Designing a minibinder against ATP synthase subunit delta

The target is ATP synthase subunit delta from Piscirickettsia.

Target sequence: MEIVARPYAKAIFELAEESQRCPFWSDVLSTLSDIAAAPATQVILTNPVFPKEKKSAWFLEIAKKVLDVEAINLVKLLAEKDRLVCLPVLKVLYEKHRADAERMLNATVTSAFALASAEQEKIILALEKKYARQVKLNCMVNQALIGGVVIQVGDEVIDGSVKGKLERLVGALTL

Starting binder sequence: PTYYQRRFRRALRRRDMPAYVELLKIANAGNGAARRAFRAVLDTANGEDLAFIFRAMKVVPEQR

Predicted starting complex, target first:
């Protein structure tokens, strides 16, 4: 059941993170999980005599009363493969993704030119070693940088840009 | 693999939203072969595939 639910939980978390709607999807999945876990629902979903189409229609009627069209599309997608019984596990896996993401350090790397994947990985590993936490790297291009990179991790700025090095050198020389 | 299975998988592999939306409209309009193909593709869909499919469903609302 967990194996079947994993790709759905990852898909919903990806969509929620893109739209910055993680709390909304937590509420949706909590509601769907409660509906799916109810004893009356369990009798219907686990009864092999009930046609799959009737299970889906019954669940959709309840969900439509309390949830919007995006949540209804999730119900339809799960129902297509008779996977509505996975909703409680899907909620648990989604919340794990959400919790893991909240523990990650967000780092932004700004460079004059786009970084290759190998360069990005080296930066991720170096930051993970420095901060002893998993790092999510966001890459940006700013051609106003002459060269090098500027890395922002939380409130810290690591300025390895040529422009930044020049500015520090000029400051040192005038003191 | 059927004609519609190949088309669904190609659109999915290429992340071709217009092509996938067209196929989904055909399946939603009652074409049984397209509907079965849509269902069959879900058997092997990973998380990235499902996110793409969900975005396509948002563009093509269910008429029923």
């Amino acid at each position: 059941m967990e194996i079947v639910a994993r790709p759905y939980a990852k898909a919903i978390f990806e969509l929620a993170e893109e739209s910055q709607r993680c709390p909304f999807w937590s509420d949706v999945l909590s509601t769907l999980s409660d509906i799916a876990a109810a004893p009356a629902t369990q009798v219907i979903l686990t009864n092999p005599v009930f046609p799959k189409e009737k299970k889906s229609a019954w669940f959709l009627e309840i969900a439509k009363k309390v949830l919007d069209v995006e949540a209804i599309n999730l119900v339809k997608l799960l129902a297509e493969k008779d996977r509505l019984v996975c909703l409680p596990v899907l909620k648990v896996l989604y919340e794990k993704h959400r919790a893991d993401a909240e523990r990650m350090l967000n780092a932004t790397v700004t460079s004059a030119f786009a970084l290759a994947s190998a360069e990005q990985e080296k930066i991720i590993l170096a930051l993970e070693k420095k901060y002893a936490r998993q790092v999510k790297l966001n890459c940006m291009v700013n051609q106003a940088l002459i060269g090098g990179v500027v890395i922002q991790v939380g409130d810290e700025v690591i300025d390895g840009s040529v422009k930044g090095k020049l500015e520090r050198l000029v400051g040192a020389l005038t003191l | 693999p059927t004609y519609y299975q190949r088309r669904f998988r190609r659109a999915l592999r290429r992340r071709d939203m217009p092509a996938y939306v067209e196929l989904l409209k055909i399946a939603n309009a009652g074409n049984g072969a397209a509907r079965r193909a849509f269902r069959a593709v879900l058997d092997t869909a990973n998380g990235e595939d499902l996110a793409f499919i969900f975005r396509a469903m948002k563009v093509v609302p269910e008429q029923r």

All structures and binding outcomes here are computed predictions, not measurements.

Round 1 tries R39E+M57V. The binder's R39, on helix 3, forms a salt bridge with target E80 and lies near target K52, while M57, on helix 4, rests against target N73 and L77. These swaps are expected to lower affinity sharply. The variant has no reliable pose, so the cause is unclear, though an acid beside E80 may be repelled.

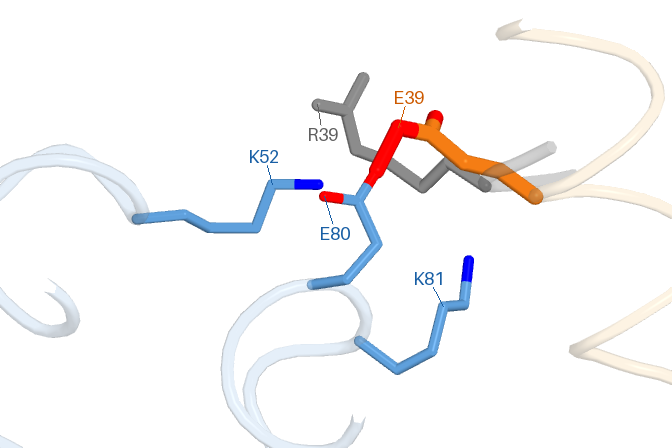
R39E near target K52, E80 and K81, with the old side chain gray, the new one orange and target residues blue. Here and below, any dashes link polar atoms that lie close in one sampled model; the text counts only contacts that most of the models share.

Round 2 tries L42Y+L50F. Binder L42 contacts target L77, E80 and K81, and L50 contacts target P7 and Y8. In silico, affinity declines relative to the start. Y42 hydrogen-bonds to the backbone of target L77, and F50 reaches target A11, L74 and L77, but binder R35 and R39 lose their salt bridges to E80. The larger rings may shift helix 3, costing more than they add.

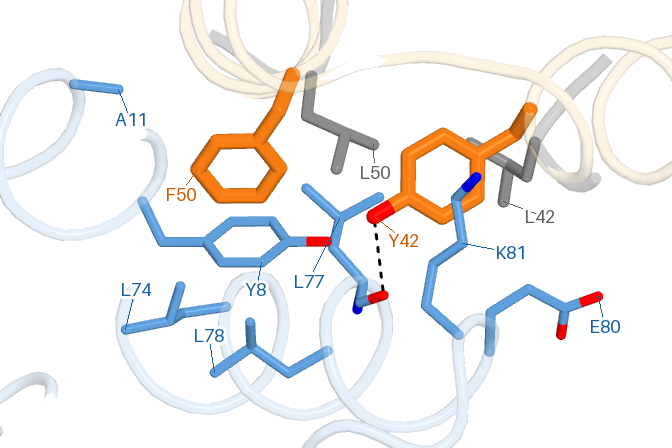
L42Y+L50F near target Y8, A11, L77, E80 and K81, with the old binder laid onto the new pose.

Round 3 tries R39Y+G47L, replacing the arginine paired with target E80 and a helix 4 glycine that grazes target P7, A11 and E14. Compared with the start, the pair produces much looser predicted binding. No dependable pose emerges; one possibility is that leucine lacks room at 47.

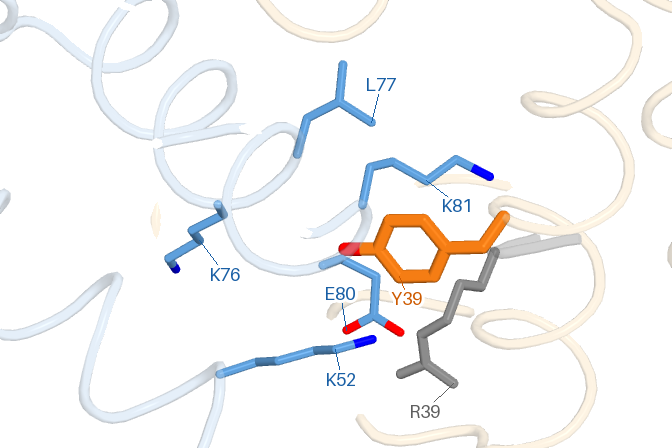
R39Y near target K52, L77, E80 and K81.

Round 4 tries A51I, at a helix 4 alanine lying against target A11 and L15. With this swap, modelled binding weakens greatly. The binder cannot be placed with confidence, which suggests that branched isoleucine overfills a space suited to a methyl group.

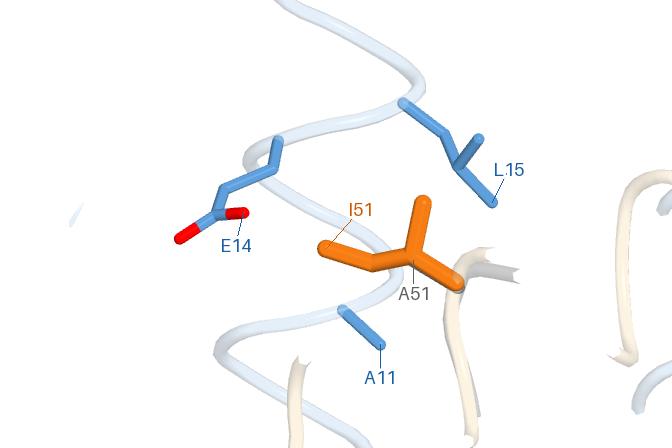
A51I near target A11, E14 and L15.

Round 5 tries Q5E+N46D. Binder Q5, on helix 1, has no lasting target contact, and loop residue N46 just brushes target P7. The swaps are expected to reduce affinity steeply. Both add negative charge, but no trustworthy contacts are available to explain the drop.

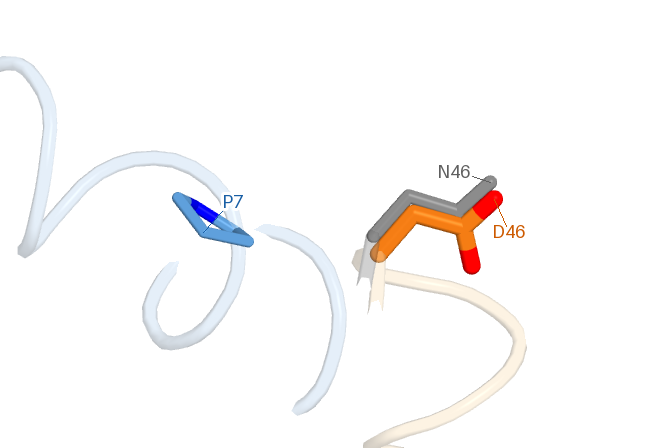
N46D beside target P7.

Round 6 tries E48S, at a helix 4 glutamate in marginal contact with target E14. In silico, affinity improves greatly over the start, and E48S is carried forward. Serine also only skims E14, so contacts alone do not explain the gain. A likely reason is relief of repulsion between two acids, which can act without close contact.

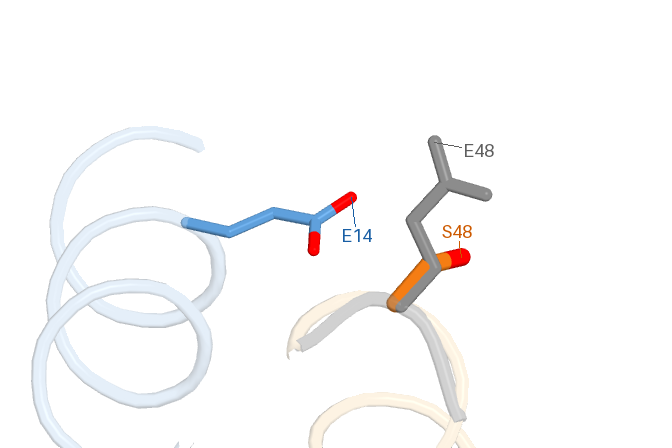
E48S beside target E14.

Round 7 tries A51I on the design carrying S48, again replacing the alanine against target A11 and L15. Compared with the best design so far, it produces far looser computed binding. The pose is again uncertain, consistent with crowding that the change at 48 does not relieve.

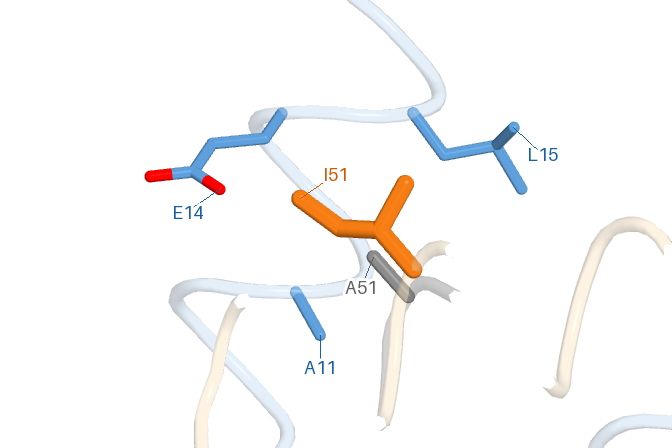
A51I in the S48 design, near target A11, E14 and L15.

Round 8 tries N46M+G47W where the binder's loop enters helix 4. Both old residues lightly touch target P7, and G47 also grazes target A11 and E14. With these swaps, predicted binding weakens sharply. No convincing pose results. Tryptophan may prevent the close approach that glycine allows, though methionine could share the blame.

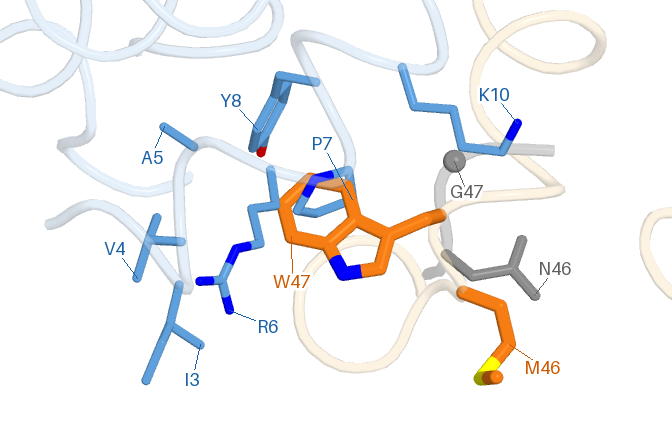
N46M+G47W laid onto the earlier design's pose, near target R6, P7, Y8 and K10.

Round 9 tries A45S+L50Y. Binder A45, in the loop, brushes target P7, and L50 sits against target P7 and Y8. The pair is expected to lower affinity greatly. The binding geometry is unresolved, but as in round 2, a ring at 50 may fit less well than leucine.

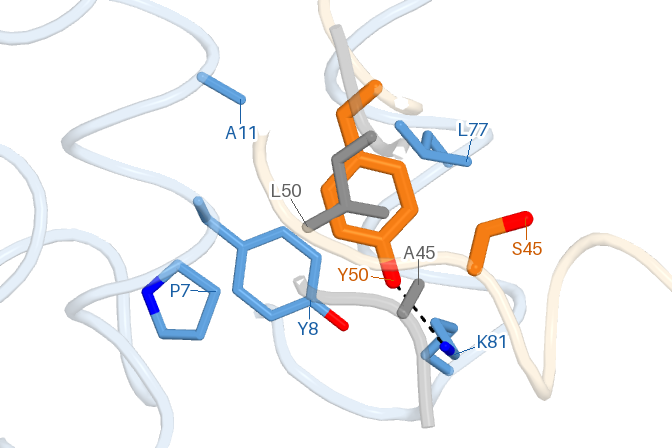
A45S+L50Y near target P7, Y8, A11, L77 and K81.

Round 10 tries G47K+A51R, replacing two small binder residues a helical turn apart, one skimming target P7, A11 and E14, the other pressed against target A11 and L15. In silico, affinity falls far below that of the best design so far. There is no reliable pose. Positive charges might seem to suit target E14 and E18 nearby, but these long side chains probably lack room.

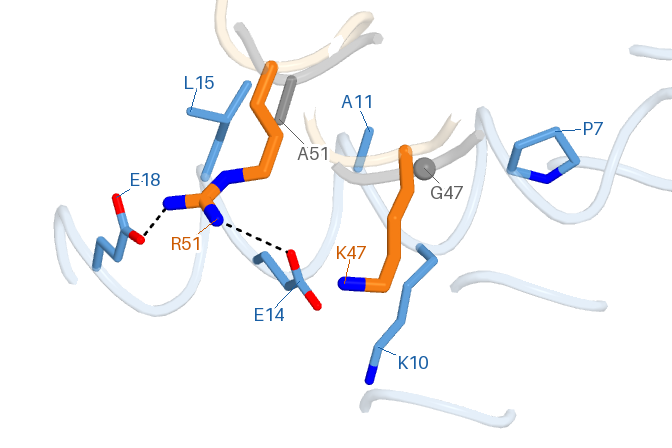
G47K+A51R near target P7, A11, E14, L15 and E18.

Round 11 tries R55Y. This helix 4 arginine lies across target L15 and forms a salt bridge with target E18. Against the best design so far, the swap produces much looser modelled binding. The variant's placement is uncertain, but tyrosine cannot supply the positive charge, a plausible cause.

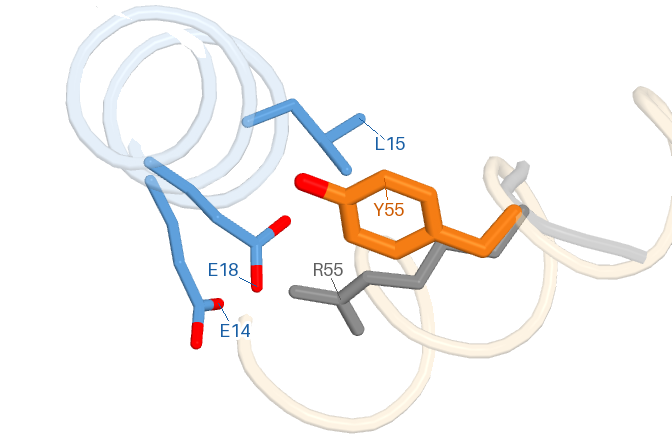
R55Y laid onto the earlier design's pose, near target E14, L15 and E18.

Round 12 tries L50W+R55H, replacing the leucine on target P7 and Y8 and the arginine on target L15 and E18. With this pair, computed binding weakens greatly. No credible pose shows whether bulk at 50, lost charge at 55 or both are responsible.

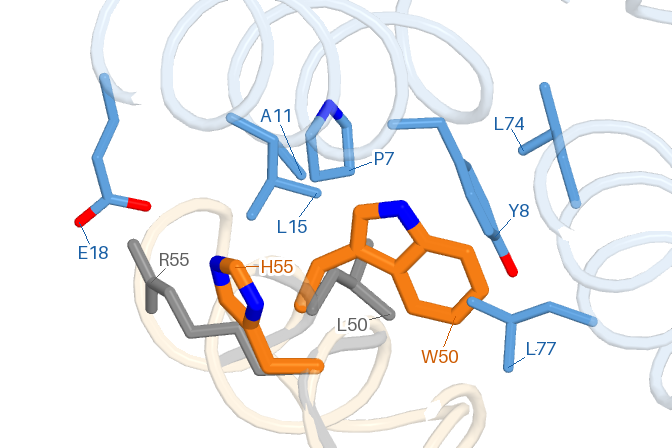
L50W+R55H laid onto the earlier design's pose, near target P7, Y8, L15 and E18.

Round 13 tries R39D+R64Q. Binder R39 pairs with target E80, while the terminal R64 has no consistent target contact. The swaps are expected to lower affinity. D39 forms salt bridges with target K52 and K81 but puts its negative charge close to E80, which may outweigh them. Q64 still has no steady partner, though its share cannot be separated.

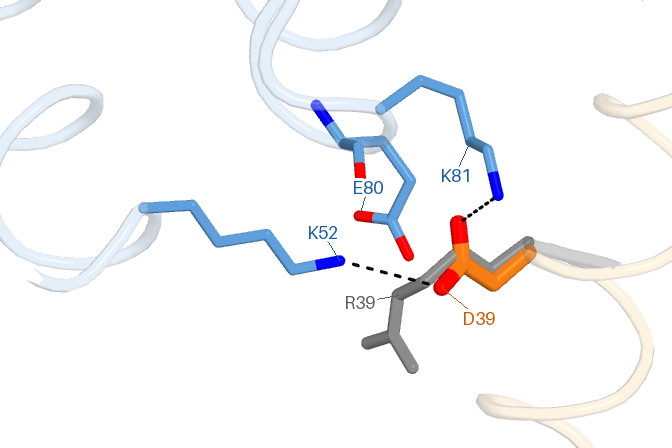
R39D near target K52, E80 and K81.

Round 14 tries A45S+E62R. Binder A45 grazes target P7, and E62, late in helix 4, forms a salt bridge with target K76. In silico, affinity declines steeply relative to the best design so far. The pose is unreliable. Arginine could repel K76, but A45S was also present in round 9 and may contribute.

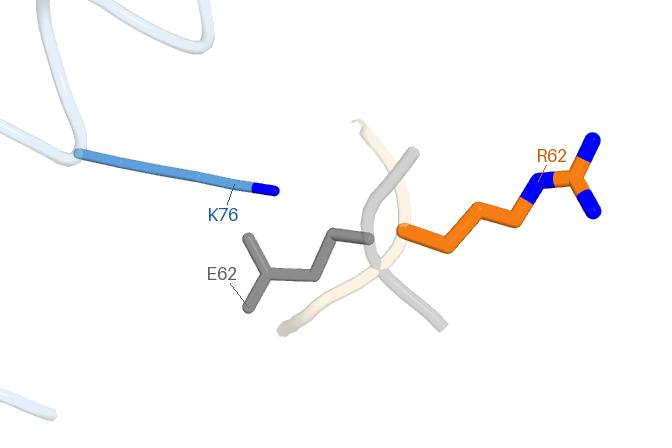
E62R beside target K76.

Round 15 tries S48H+P61D, both on helix 4. S48 only skims target E14, and P61 has no stable target contact. Compared with the best design so far, the pair produces tighter predicted binding, and both swaps are kept. H48 hydrogen-bonds to E14, and D61 to target N73. Binder A51 gains contact with E14 and F54 with target I12, while E62 loses its salt bridge to target K76. The new hydrogen bonds may secure both ends of the helix, but neither swap can be credited alone.

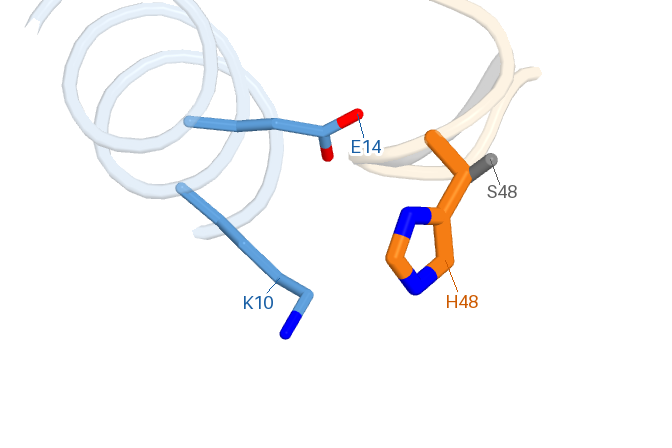
S48H near target K10 and E14.

Round 16 tries R55M. Binder R55 now forms salt bridges with both target E14 and E18 while resting on target L15. With methionine, modelled binding weakens sharply. M55 keeps the L15 contact but loses the salt bridges, and the contacts just gained by binder A51 and F54 disappear. Together with R55Y, this suggests that nonpolar contact cannot replace the charge here.

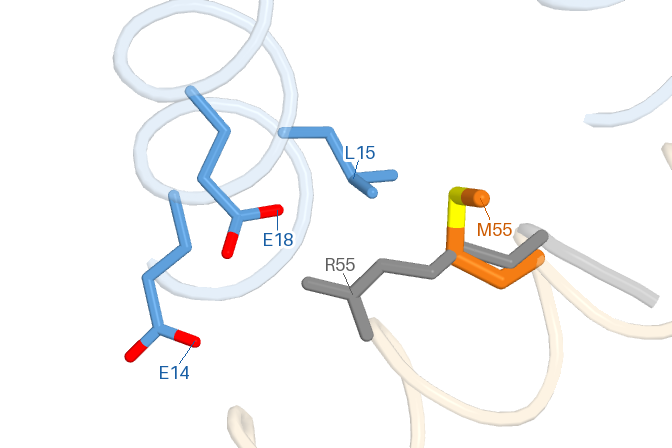
R55M near target E14, L15 and E18.

Round 17 tries F54A. This helix 4 phenylalanine nestles among target I12, L15, N73 and L74. The swap is expected to lower affinity greatly. No dependable pose remains, probably because alanine leaves a largely hydrophobic pocket unfilled.

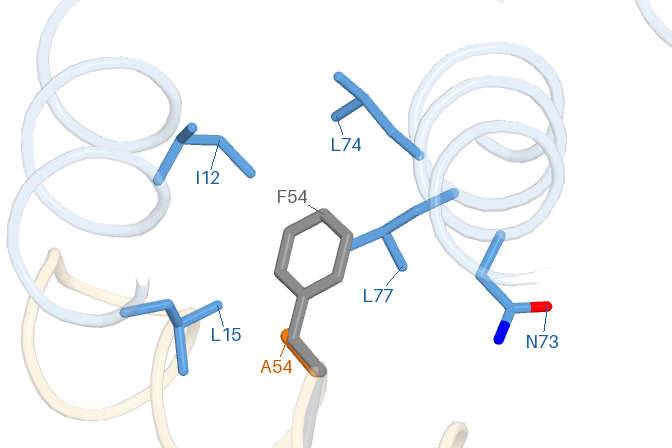
F54A laid onto the earlier design's pose, near target I12, L15, N73, L74 and L77.

Round 18 tries F38Y, at a helix 3 ring leaning on target E80. In silico, affinity is on par with the best design so far, and the swap is not kept. Y38 makes the same contact, so its hydroxyl appears to add little.

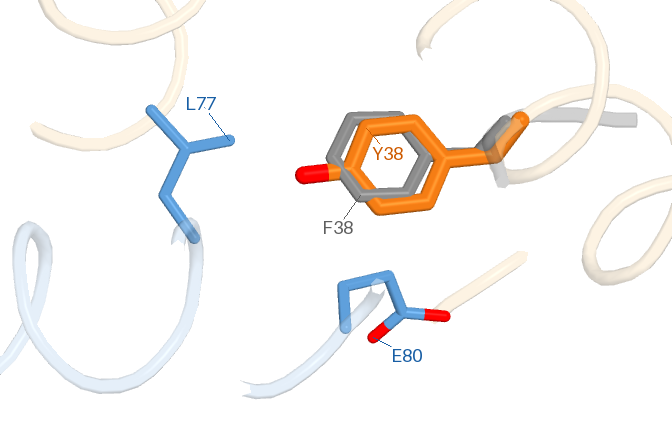
F38Y near target L77 and E80.

Round 19 tries R39S+F54L. Binder R39 touches target K81 and pairs with target E80, while F54 contacts target I12, L15, N73 and L74. Compared with the best design so far, the pair produces tighter computed binding, and both swaps are kept. S39 hydrogen-bonds to E80 and K81, and L54 settles against target L15, N73 and L77. Neutral serine may suit a patch of mixed charge, and leucine retains hydrophobic bulk that alanine lacks. Which swap drives the gain is unknown.

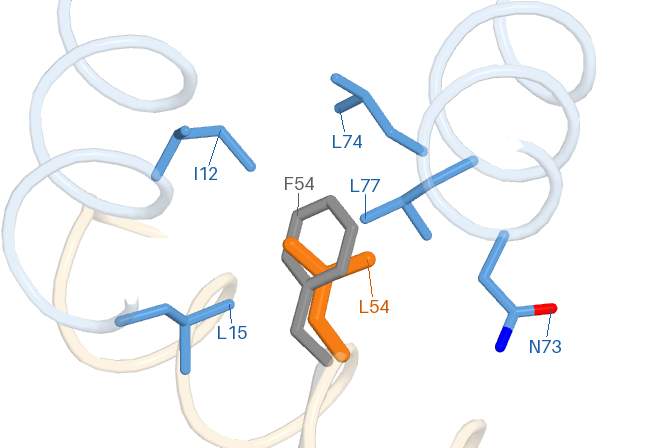
F54L near target I12, L15, N73, L74 and L77.

The best design overall differs from the start by R39S+E48H+F54L+P61D and is predicted to bind far better.

Its sequence: PTYYQRRFRRALRRRDMPAYVELLKIANAGNGAARRAFSAVLDTANGHDLAFILRAMKVVDEQR

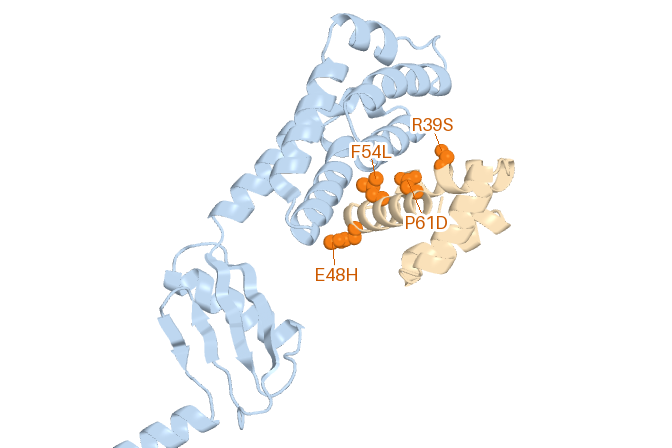
The whole final complex, with the target pale blue, the binder pale orange and side chains that differ from the start as orange spheres.

The predictions favor a binder whose helices 3 and 4 present a hydrophobic center of moderate size. Binder L42, L50 and L54 surround target L77, with L50 also reaching target P7 and Y8, and L54 reaching target L15. Position 54 needs a substantial nonpolar side chain, leucine or phenylalanine. Position 51 does best as alanine against target A11 and L15, and 47 probably as glycine, although 47 was only changed alongside other positions.

Around that center, the predictions favor matched polar partners. The clearest case is arginine at 55, facing target E14 and E18. The best design also has hydrogen bonds from S39 to target E80 and K81, H48 to target E14, and D61 to target N73. Binder R35, D43 and K58 form salt bridges with target E80, K81 and E70 respectively, but were never varied.

The predictions argue most directly against glutamate at 48, added bulk at 51, alanine at 54 and loss of the positive charge at 55. On the weaker evidence of paired swaps, they also discourage acids at 39, large residues at 47, aromatic rings at 42 and 50, and a positive charge at 62 facing target K76.